We start with a nanobody modelled against a plant enzyme, (-)-isopiperitenone reductase, of which our sequence may be only a part.

The target: MGSDGKHAAAERYAVVTGANKGIGLETVRQLASQGITVVLTARNEKRGLEATSKLQESGLSNVVFHQLDVLDTASVQDLAKFVQEKFGRLDILVREFNVTAKGVQSSKLRIHEEKHFGFFTMKMIKA

The starting nanobody: DVQLVESGGGSVQAGGSLRLSCAASGRISSFYAMAWFRQAPGKEREFVVAISVKFGITSYADSVKGRFTISVDNAKDTVYLQMNSLKPEDTAVYYCAANKGTPNFLGDYDYWGLGTQVTVSS

Predicted starting complex, target first:
Amino acid sequence: MGSDGKHAAAERYAVVTGANKGIGLETVRQLASQGITVVLTARNEKRGLEATSKLQESGLSNVVFHQLDVLDTASVQDLAKFVQEKFGRLDILVREFNVTAKGVQSSKLRIHEEKHFGFFTMKMIKA
Amino acid sequence: DVQLVESGGGSVQAGGSLRLSCAASGRISSFYAMAWFRQAPGKEREFVVAISVKFGITSYADSVKGRFTISVDNAKDTVYLQMNSLKPEDTAVYYCAANKGTPNFLGDYDYWGLGTQVTVSS
Repeated sequence: MGSDGKHAAAERYAVVTGANKGIGLETVRQLASQGITVVLTARNEKRGLEATSKLQESGLSNVVFHQLDVLDTASVQDLAKFVQEKFGRLDILVREFNVTAKGVQSSKLRIHEEKHFGFFTMKMIKA
Repeated sequence: DVQLVESGGGSVQAGGSLRLSCAASGRISSFYAMAWFRQAPGKEREFVVAISVKFGITSYADSVKGRFTISVDNAKDTVYLQMNSLKPEDTAVYYCAANKGTPNFLGDYDYWGLGTQVTVSS
């Protein structure tokens, strides 16, 4: 029952940056609730793992954690290697960025959705 | 080449307690996560609890939360499972598992013990 590998044929994979709290965390929750396997990423490893554990205990078994510092080339490369080795594809990338409009700073998300990412690179994370 | 050996299983009356041990042949600090799984006859193996070795962050299956406690002794390279308020439904072979990859508490463990039997009678 739990070892049917055929389910992997329909799986989609997402990475969400800055996802241990706030809008990123809610995005992880929503994507995972739709059956997407989500990599919750955060710069702070302990806080990211705490957030991941809480989501998993709430019934979202399709959330995993990976550390990510978007400003660190080696960190981005480590994540890309993990995604390639573990899943072989990436379907959705959600990036948080800050926007200042009319003197008000706010955080926004940019969602990149591709049928299949062959290689996951620094350019995609930083862009 | 790392081996995991469980011990501490046995028979106990409902409401009783048992403590399982999982001794590793290598340093557990080399693992990201260690976990306990269990399998009752005729059932799929199910997740019980995991712990991140580095941070001590835990994830419990709902069925054991509040009754079971995982802990780590890095000096002895050993993981423990304290099982309190045992129920007949806890009867299973309990397996210790570990992984060296990124913490994934649910699934994808690379190292497995051979298991220890726990039997809870009413």

All structures and binding effects here are computed, and only experiments could confirm them. Numbering runs sequentially along each chain, with no antibody scheme.

The nanobody's CDR2 loop lies along a target helix spanning Glu45 to Glu57. At one end, its Lys54 forms a salt bridge with target Glu45; at the other, its framework residues Tyr60 and Lys65 hold target Glu57. CDR3 joins CDR2 around target Leu49 and reaches across a strand to target Phe82 and Lys86. All mutations are in the nanobody, and each mutant builds on the running best, initially this design.

Our first mutant is T102R in CDR3, where threonine rests against target His66 and Phe82. The result is a predicted loss. Arginine only grazes Phe82, so its long side chain may fit poorly in these surroundings.

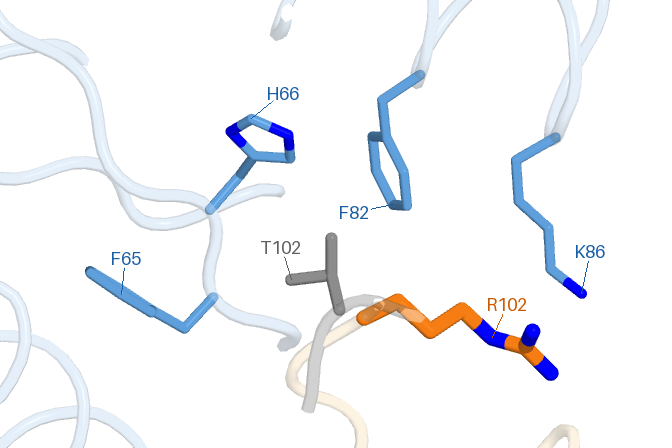
T102R is shown with target Phe65, His66, Phe82 and Lys86, the old side chain in gray, the new in orange and the target in blue. Dashes in these pictures mark polar contacts in a single prediction; only those that persist from model to model count as bonds in the text.

Next come S52R, F55Y, S59Y and L106I together. Both serines merely brush the target helix, while Phe55 covers target Glu45, Lys46 and Leu49, and Leu106 meets target Gln56 and Ser61. Computed binding goes down sharply. The nanobody cannot be placed reliably; bulky replacements for the serines could crowd the helix, but we cannot single out a cause.

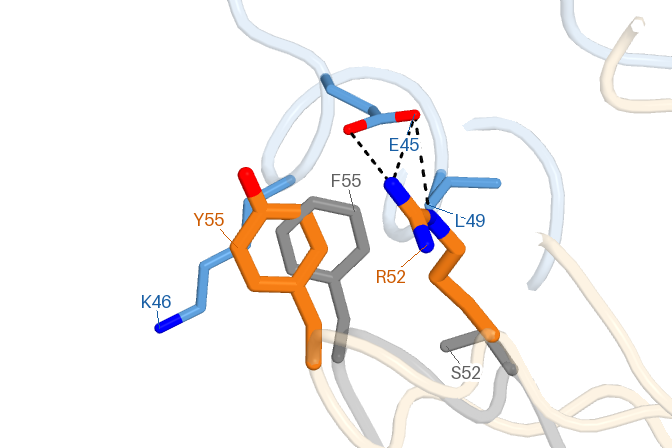
F55Y and S52R appear beside target Glu45, Lys46 and Leu49.

Now consider S59D, T102N, F105K and D108L. Ser59 sits near target Glu57, Thr102 touches target His66 and Phe82, Phe105 leans on target Leu49, and Asp108 pairs with target Lys86. This mutant is predicted to bind far more weakly. No dependable arrangement emerges. Possible reasons include an acid beside Glu57, a charge against greasy Leu49 and the missing salt bridge.

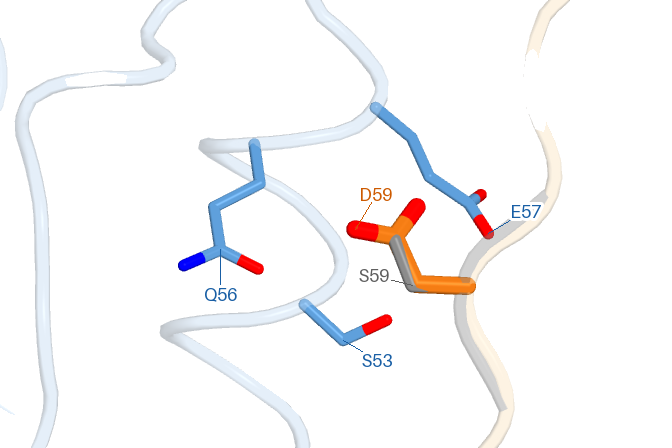
S59D is laid onto the earlier design's pose, with target Ser53, Gln56 and Glu57.

Still on the starting design, we try F55Y, I57V, T102R and P103Y. Phe55, Ile57 and Pro103 gather around target Leu49, Ile57 also touches target Lys46 and Glu50, and Thr102 meets target His66 and Phe82. Computed binding goes up, making this the running best. Tyr55 keeps the ring's packing and adds a hydrogen bond to Glu45, Val57 touches Leu49 and Glu50, and Tyr103 lies on Leu49. Arg102, unfavorable alone, now packs against His66 and Phe82 and hydrogen-bonds to the histidine. Its fit may depend on its neighbors, though the credit belongs to the whole set.

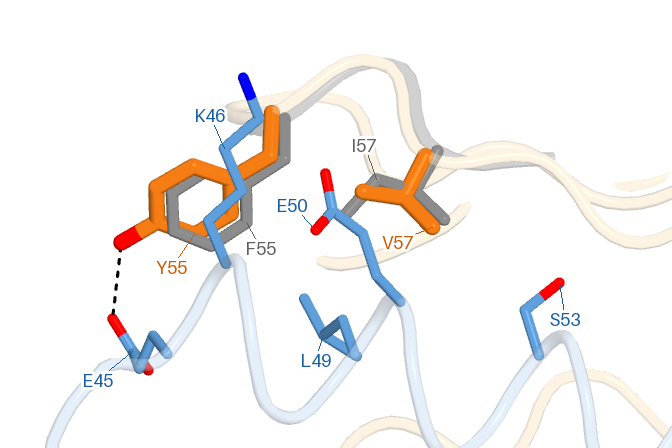
I57V and F55Y are drawn with target Glu45, Lys46, Leu49, Glu50 and Ser53.

Over in CDR1, A33M replaces an alanine that makes no lasting contact with the target. We get a predicted gain, and Met33 is carried forward. Methionine makes no lasting contact either, so the contacts do not explain this; perhaps it supports the binding loops from within.

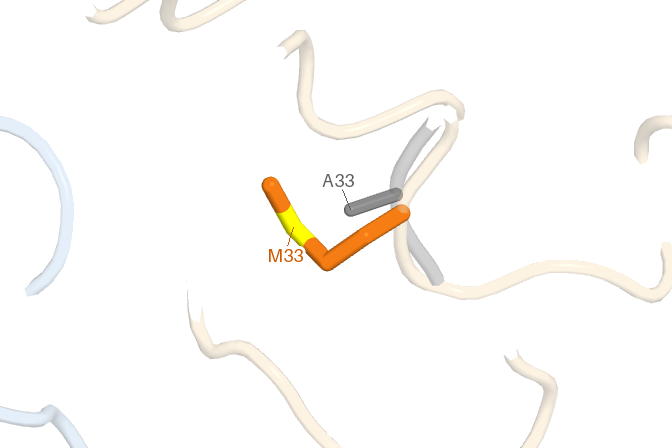
A33M is shown with no target residue close enough to draw.

What about S52T with D108N? Ser52 skims target Leu49, and Asp108 by now has no stable partner on the target. Computed binding holds about level, so neither is kept. Thr52 settles against Leu49 and Asn108 stays unengaged. The nanobody's Tyr32 gains a hydrogen bond to target Glu45 while its Tyr103 leaves Leu49, and these shifts may cancel.

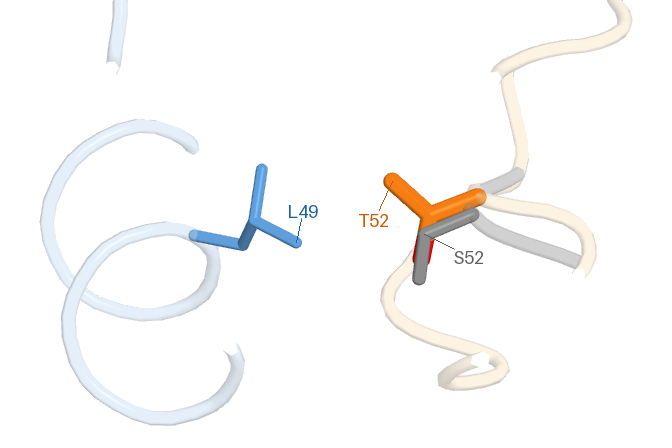
S52T is seen next to target Leu49.

Take Y55F with L106K. Tyr55 lies on the helix and hydrogen-bonds to target Glu45; Leu106 rests on target Gln56 and Ser61. The prediction is essentially unchanged, and the running best stays. Phe55 retains the packing without the hydrogen bond, and Lys106 makes only glancing contact. Meanwhile the nanobody's Arg102 recovers a hold on target His66 that had lapsed, which might compensate.

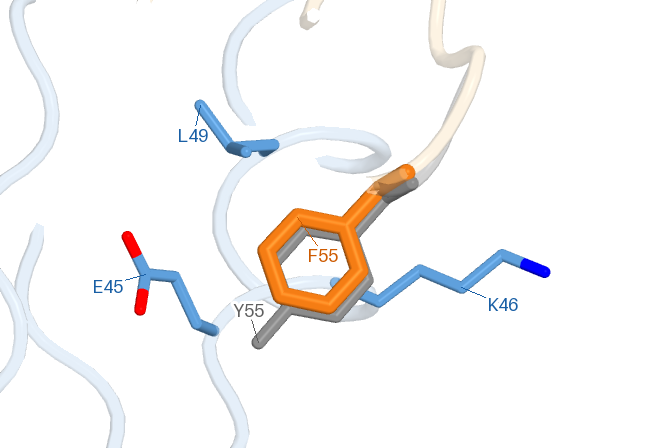
Y55F is displayed with target Glu45, Lys46 and Leu49.

Y103P restores the original proline where tyrosine now touches target Leu49 and Phe65. This mutant is predicted to bind about as tightly, and we keep Tyr103. Proline reaches the same residues, and the nanobody's Arg102 again engages target His66. An aromatic ring appears dispensable here.

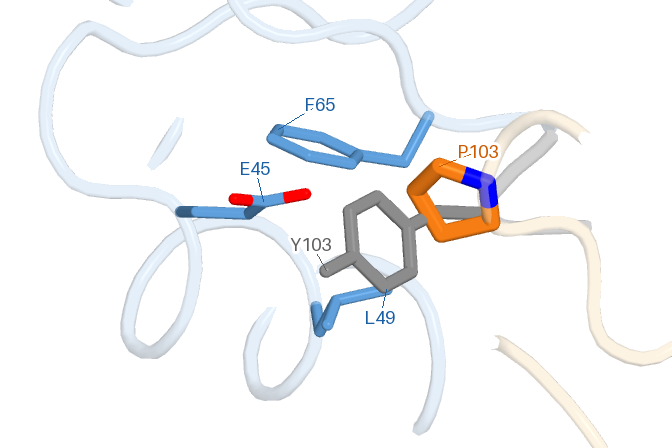
Y103P appears among target Glu45, Leu49 and Phe65.

Back in CDR2, V57L lengthens the valine that sits on target Leu49 and Glu50. The predicted loss is large. The complex no longer has a trustworthy geometry, suggesting little room for an extra carbon against the helix.

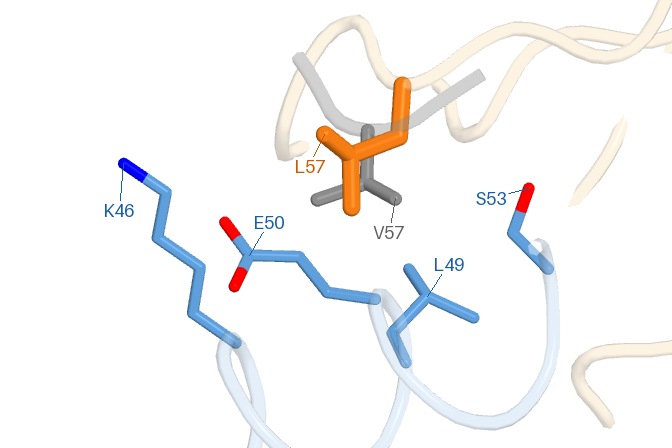
V57L is shown with target Lys46, Leu49, Glu50 and Ser53.

V57I swaps that same valine, on Leu49 and Glu50, for the original isoleucine. Computed binding goes down steeply. Isoleucine keeps those contacts and adds target Lys46, so touching more need not help. Taken with leucine, this points to a size limit, and hints that I57V contributed to the earlier predicted gain.

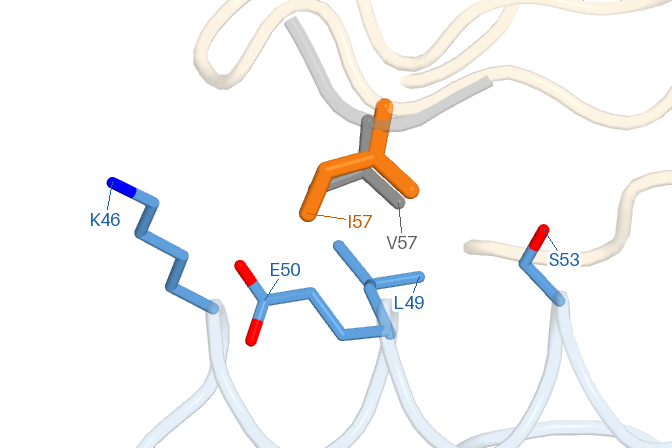
V57I is drawn beside target Lys46, Leu49, Glu50 and Ser53.

With L106T, we shorten the leucine lying against target Gln56 and Ser61. Predicted binding scarcely moves, and leucine stays. Threonine only brushes Gln56, which suggests that the leucine's packing contributes modestly.

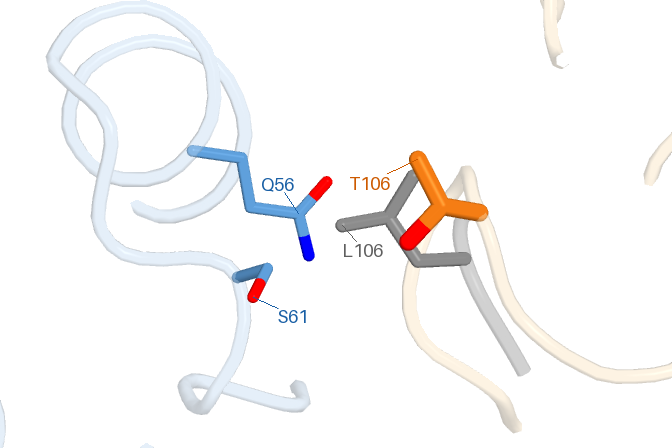
L106T is pictured with target Gln56 and Ser61.

Y55R replaces the ring that covers target Glu45, Lys46 and Leu49 and hydrogen-bonds to the glutamate. The mutant is predicted to bind much more weakly. It finds no reliable placement. Arginine could in principle pair with Glu45, but it would also bring positive charge near Lys46, and it probably cannot replace the ring's packing.

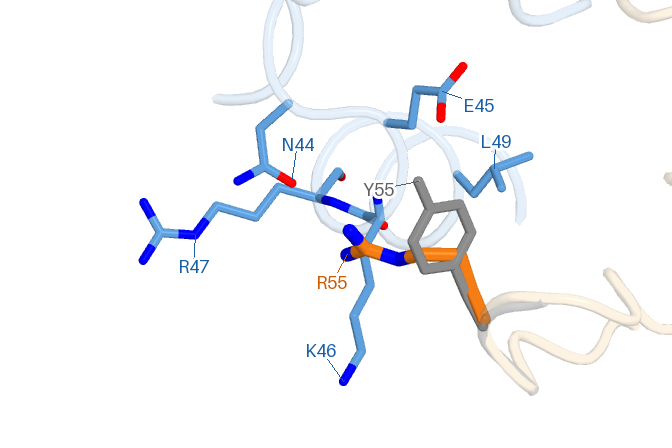
Y55R is laid onto the earlier design's pose, with target Asn44, Glu45, Lys46, Arg47 and Leu49.

T58L alters a threonine whose backbone hydrogen-bonds to target Ser53. Here we see a large predicted loss. The bond survives with leucine, leaving the result unexplained by contacts. Threonine's branching or hydroxyl may help maintain the shape of CDR2.

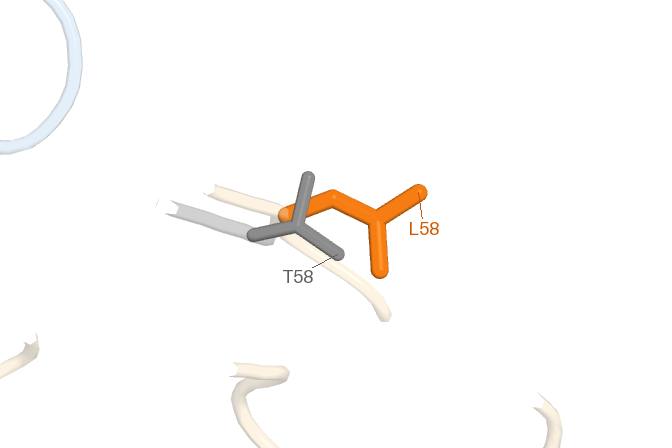
T58L appears with no target residue near enough to be drawn.

Now we take L106K alone, replacing the leucine on target Gln56 and Ser61. Computed binding goes down. Lysine hardly reaches either residue, although the nanobody's Tyr103 picks up target Glu45. Since threonine gave up packing without a clear cost, lysine's length or charge may be responsible. Yet it was tolerated alongside Y55F, so the penalty seems to depend on context.

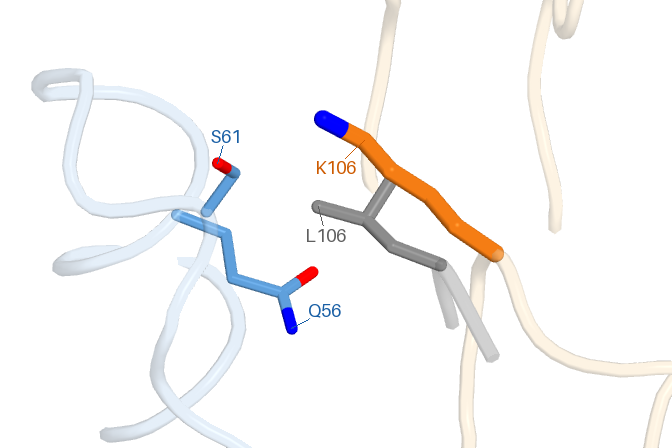
L106K is seen with target Gln56 and Ser61.

Consider S52A with N99T. Ser52 lightly touches target Leu49, and Asn99 in CDR3 has no persistent target contact. This mutant is predicted to bind more tightly and becomes the running best. Neither new residue adds a contact, but others rearrange: the nanobody's Tyr32 hydrogen-bonds to target Glu45, its Arg102 forms a salt bridge with that glutamate, and its Tyr103 moves off target Leu49 and gains target Lys86. The pair may act by letting the loops resettle. The Tyr32 bond also appeared in the neutral S52T and D108N mutant, so it is probably not the whole explanation.

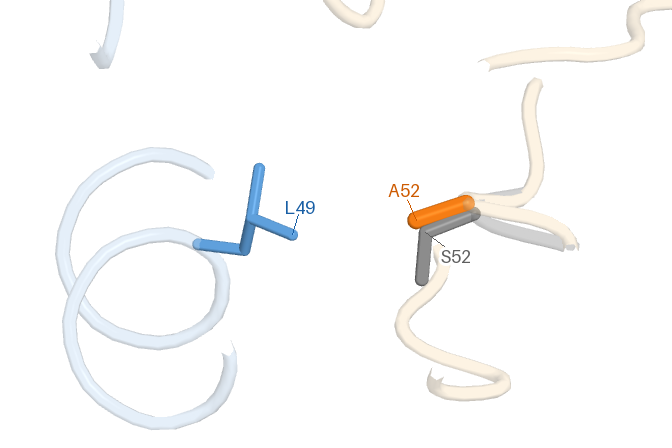
S52A is shown beside target Leu49.

That mutant is our overall best, a large predicted gain over the start with a confidently modelled interface. It carries A33M, S52A, F55Y, I57V, N99T, T102R and P103Y.

Its sequence: DVQLVESGGGSVQAGGSLRLSCAASGRISSFYMMAWFRQAPGKEREFVVAIAVKYGVTSYADSVKGRFTISVDNAKDTVYLQMNSLKPEDTAVYYCAATKGRYNFLGDYDYWGLGTQVTVSS

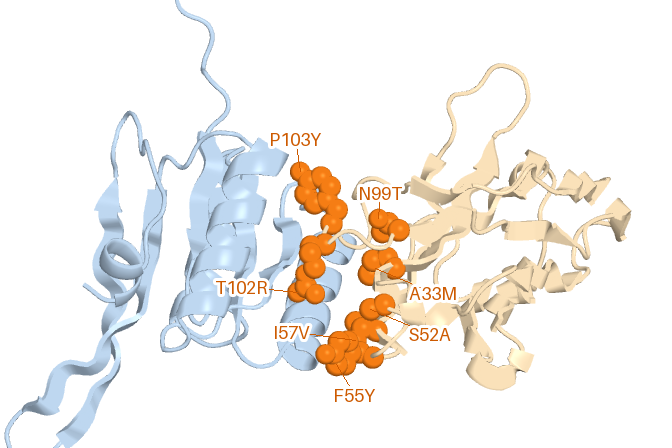
The whole final complex shows the target in pale blue and the nanobody in pale orange, with side chains that differ from the start as orange spheres.

So what does this target want? The predictions favor hydrophobic cover around its Leu49: an aromatic ring at nanobody position 55, a compact valine at 57, and Phe105 from CDR3. Polar partners surround that patch. Target Glu45 receives the nanobody's Tyr32, Tyr55 and Arg102, target Ser53 the backbone of Thr58, target Glu57 the Tyr60 backbone and Lys65, and the backbone of target Phe65 a hydrogen bond from Asn104.

Behind the interface, the predictions favor methionine at nanobody position 33 and the pairing of Ala52 with Thr99. They tolerate proline at 103 and threonine at 106, while Arg102 has earned its place only in company. They argue against arginine at 55, leucine or isoleucine at 57, leucine at 58 and, on its own, lysine at 106.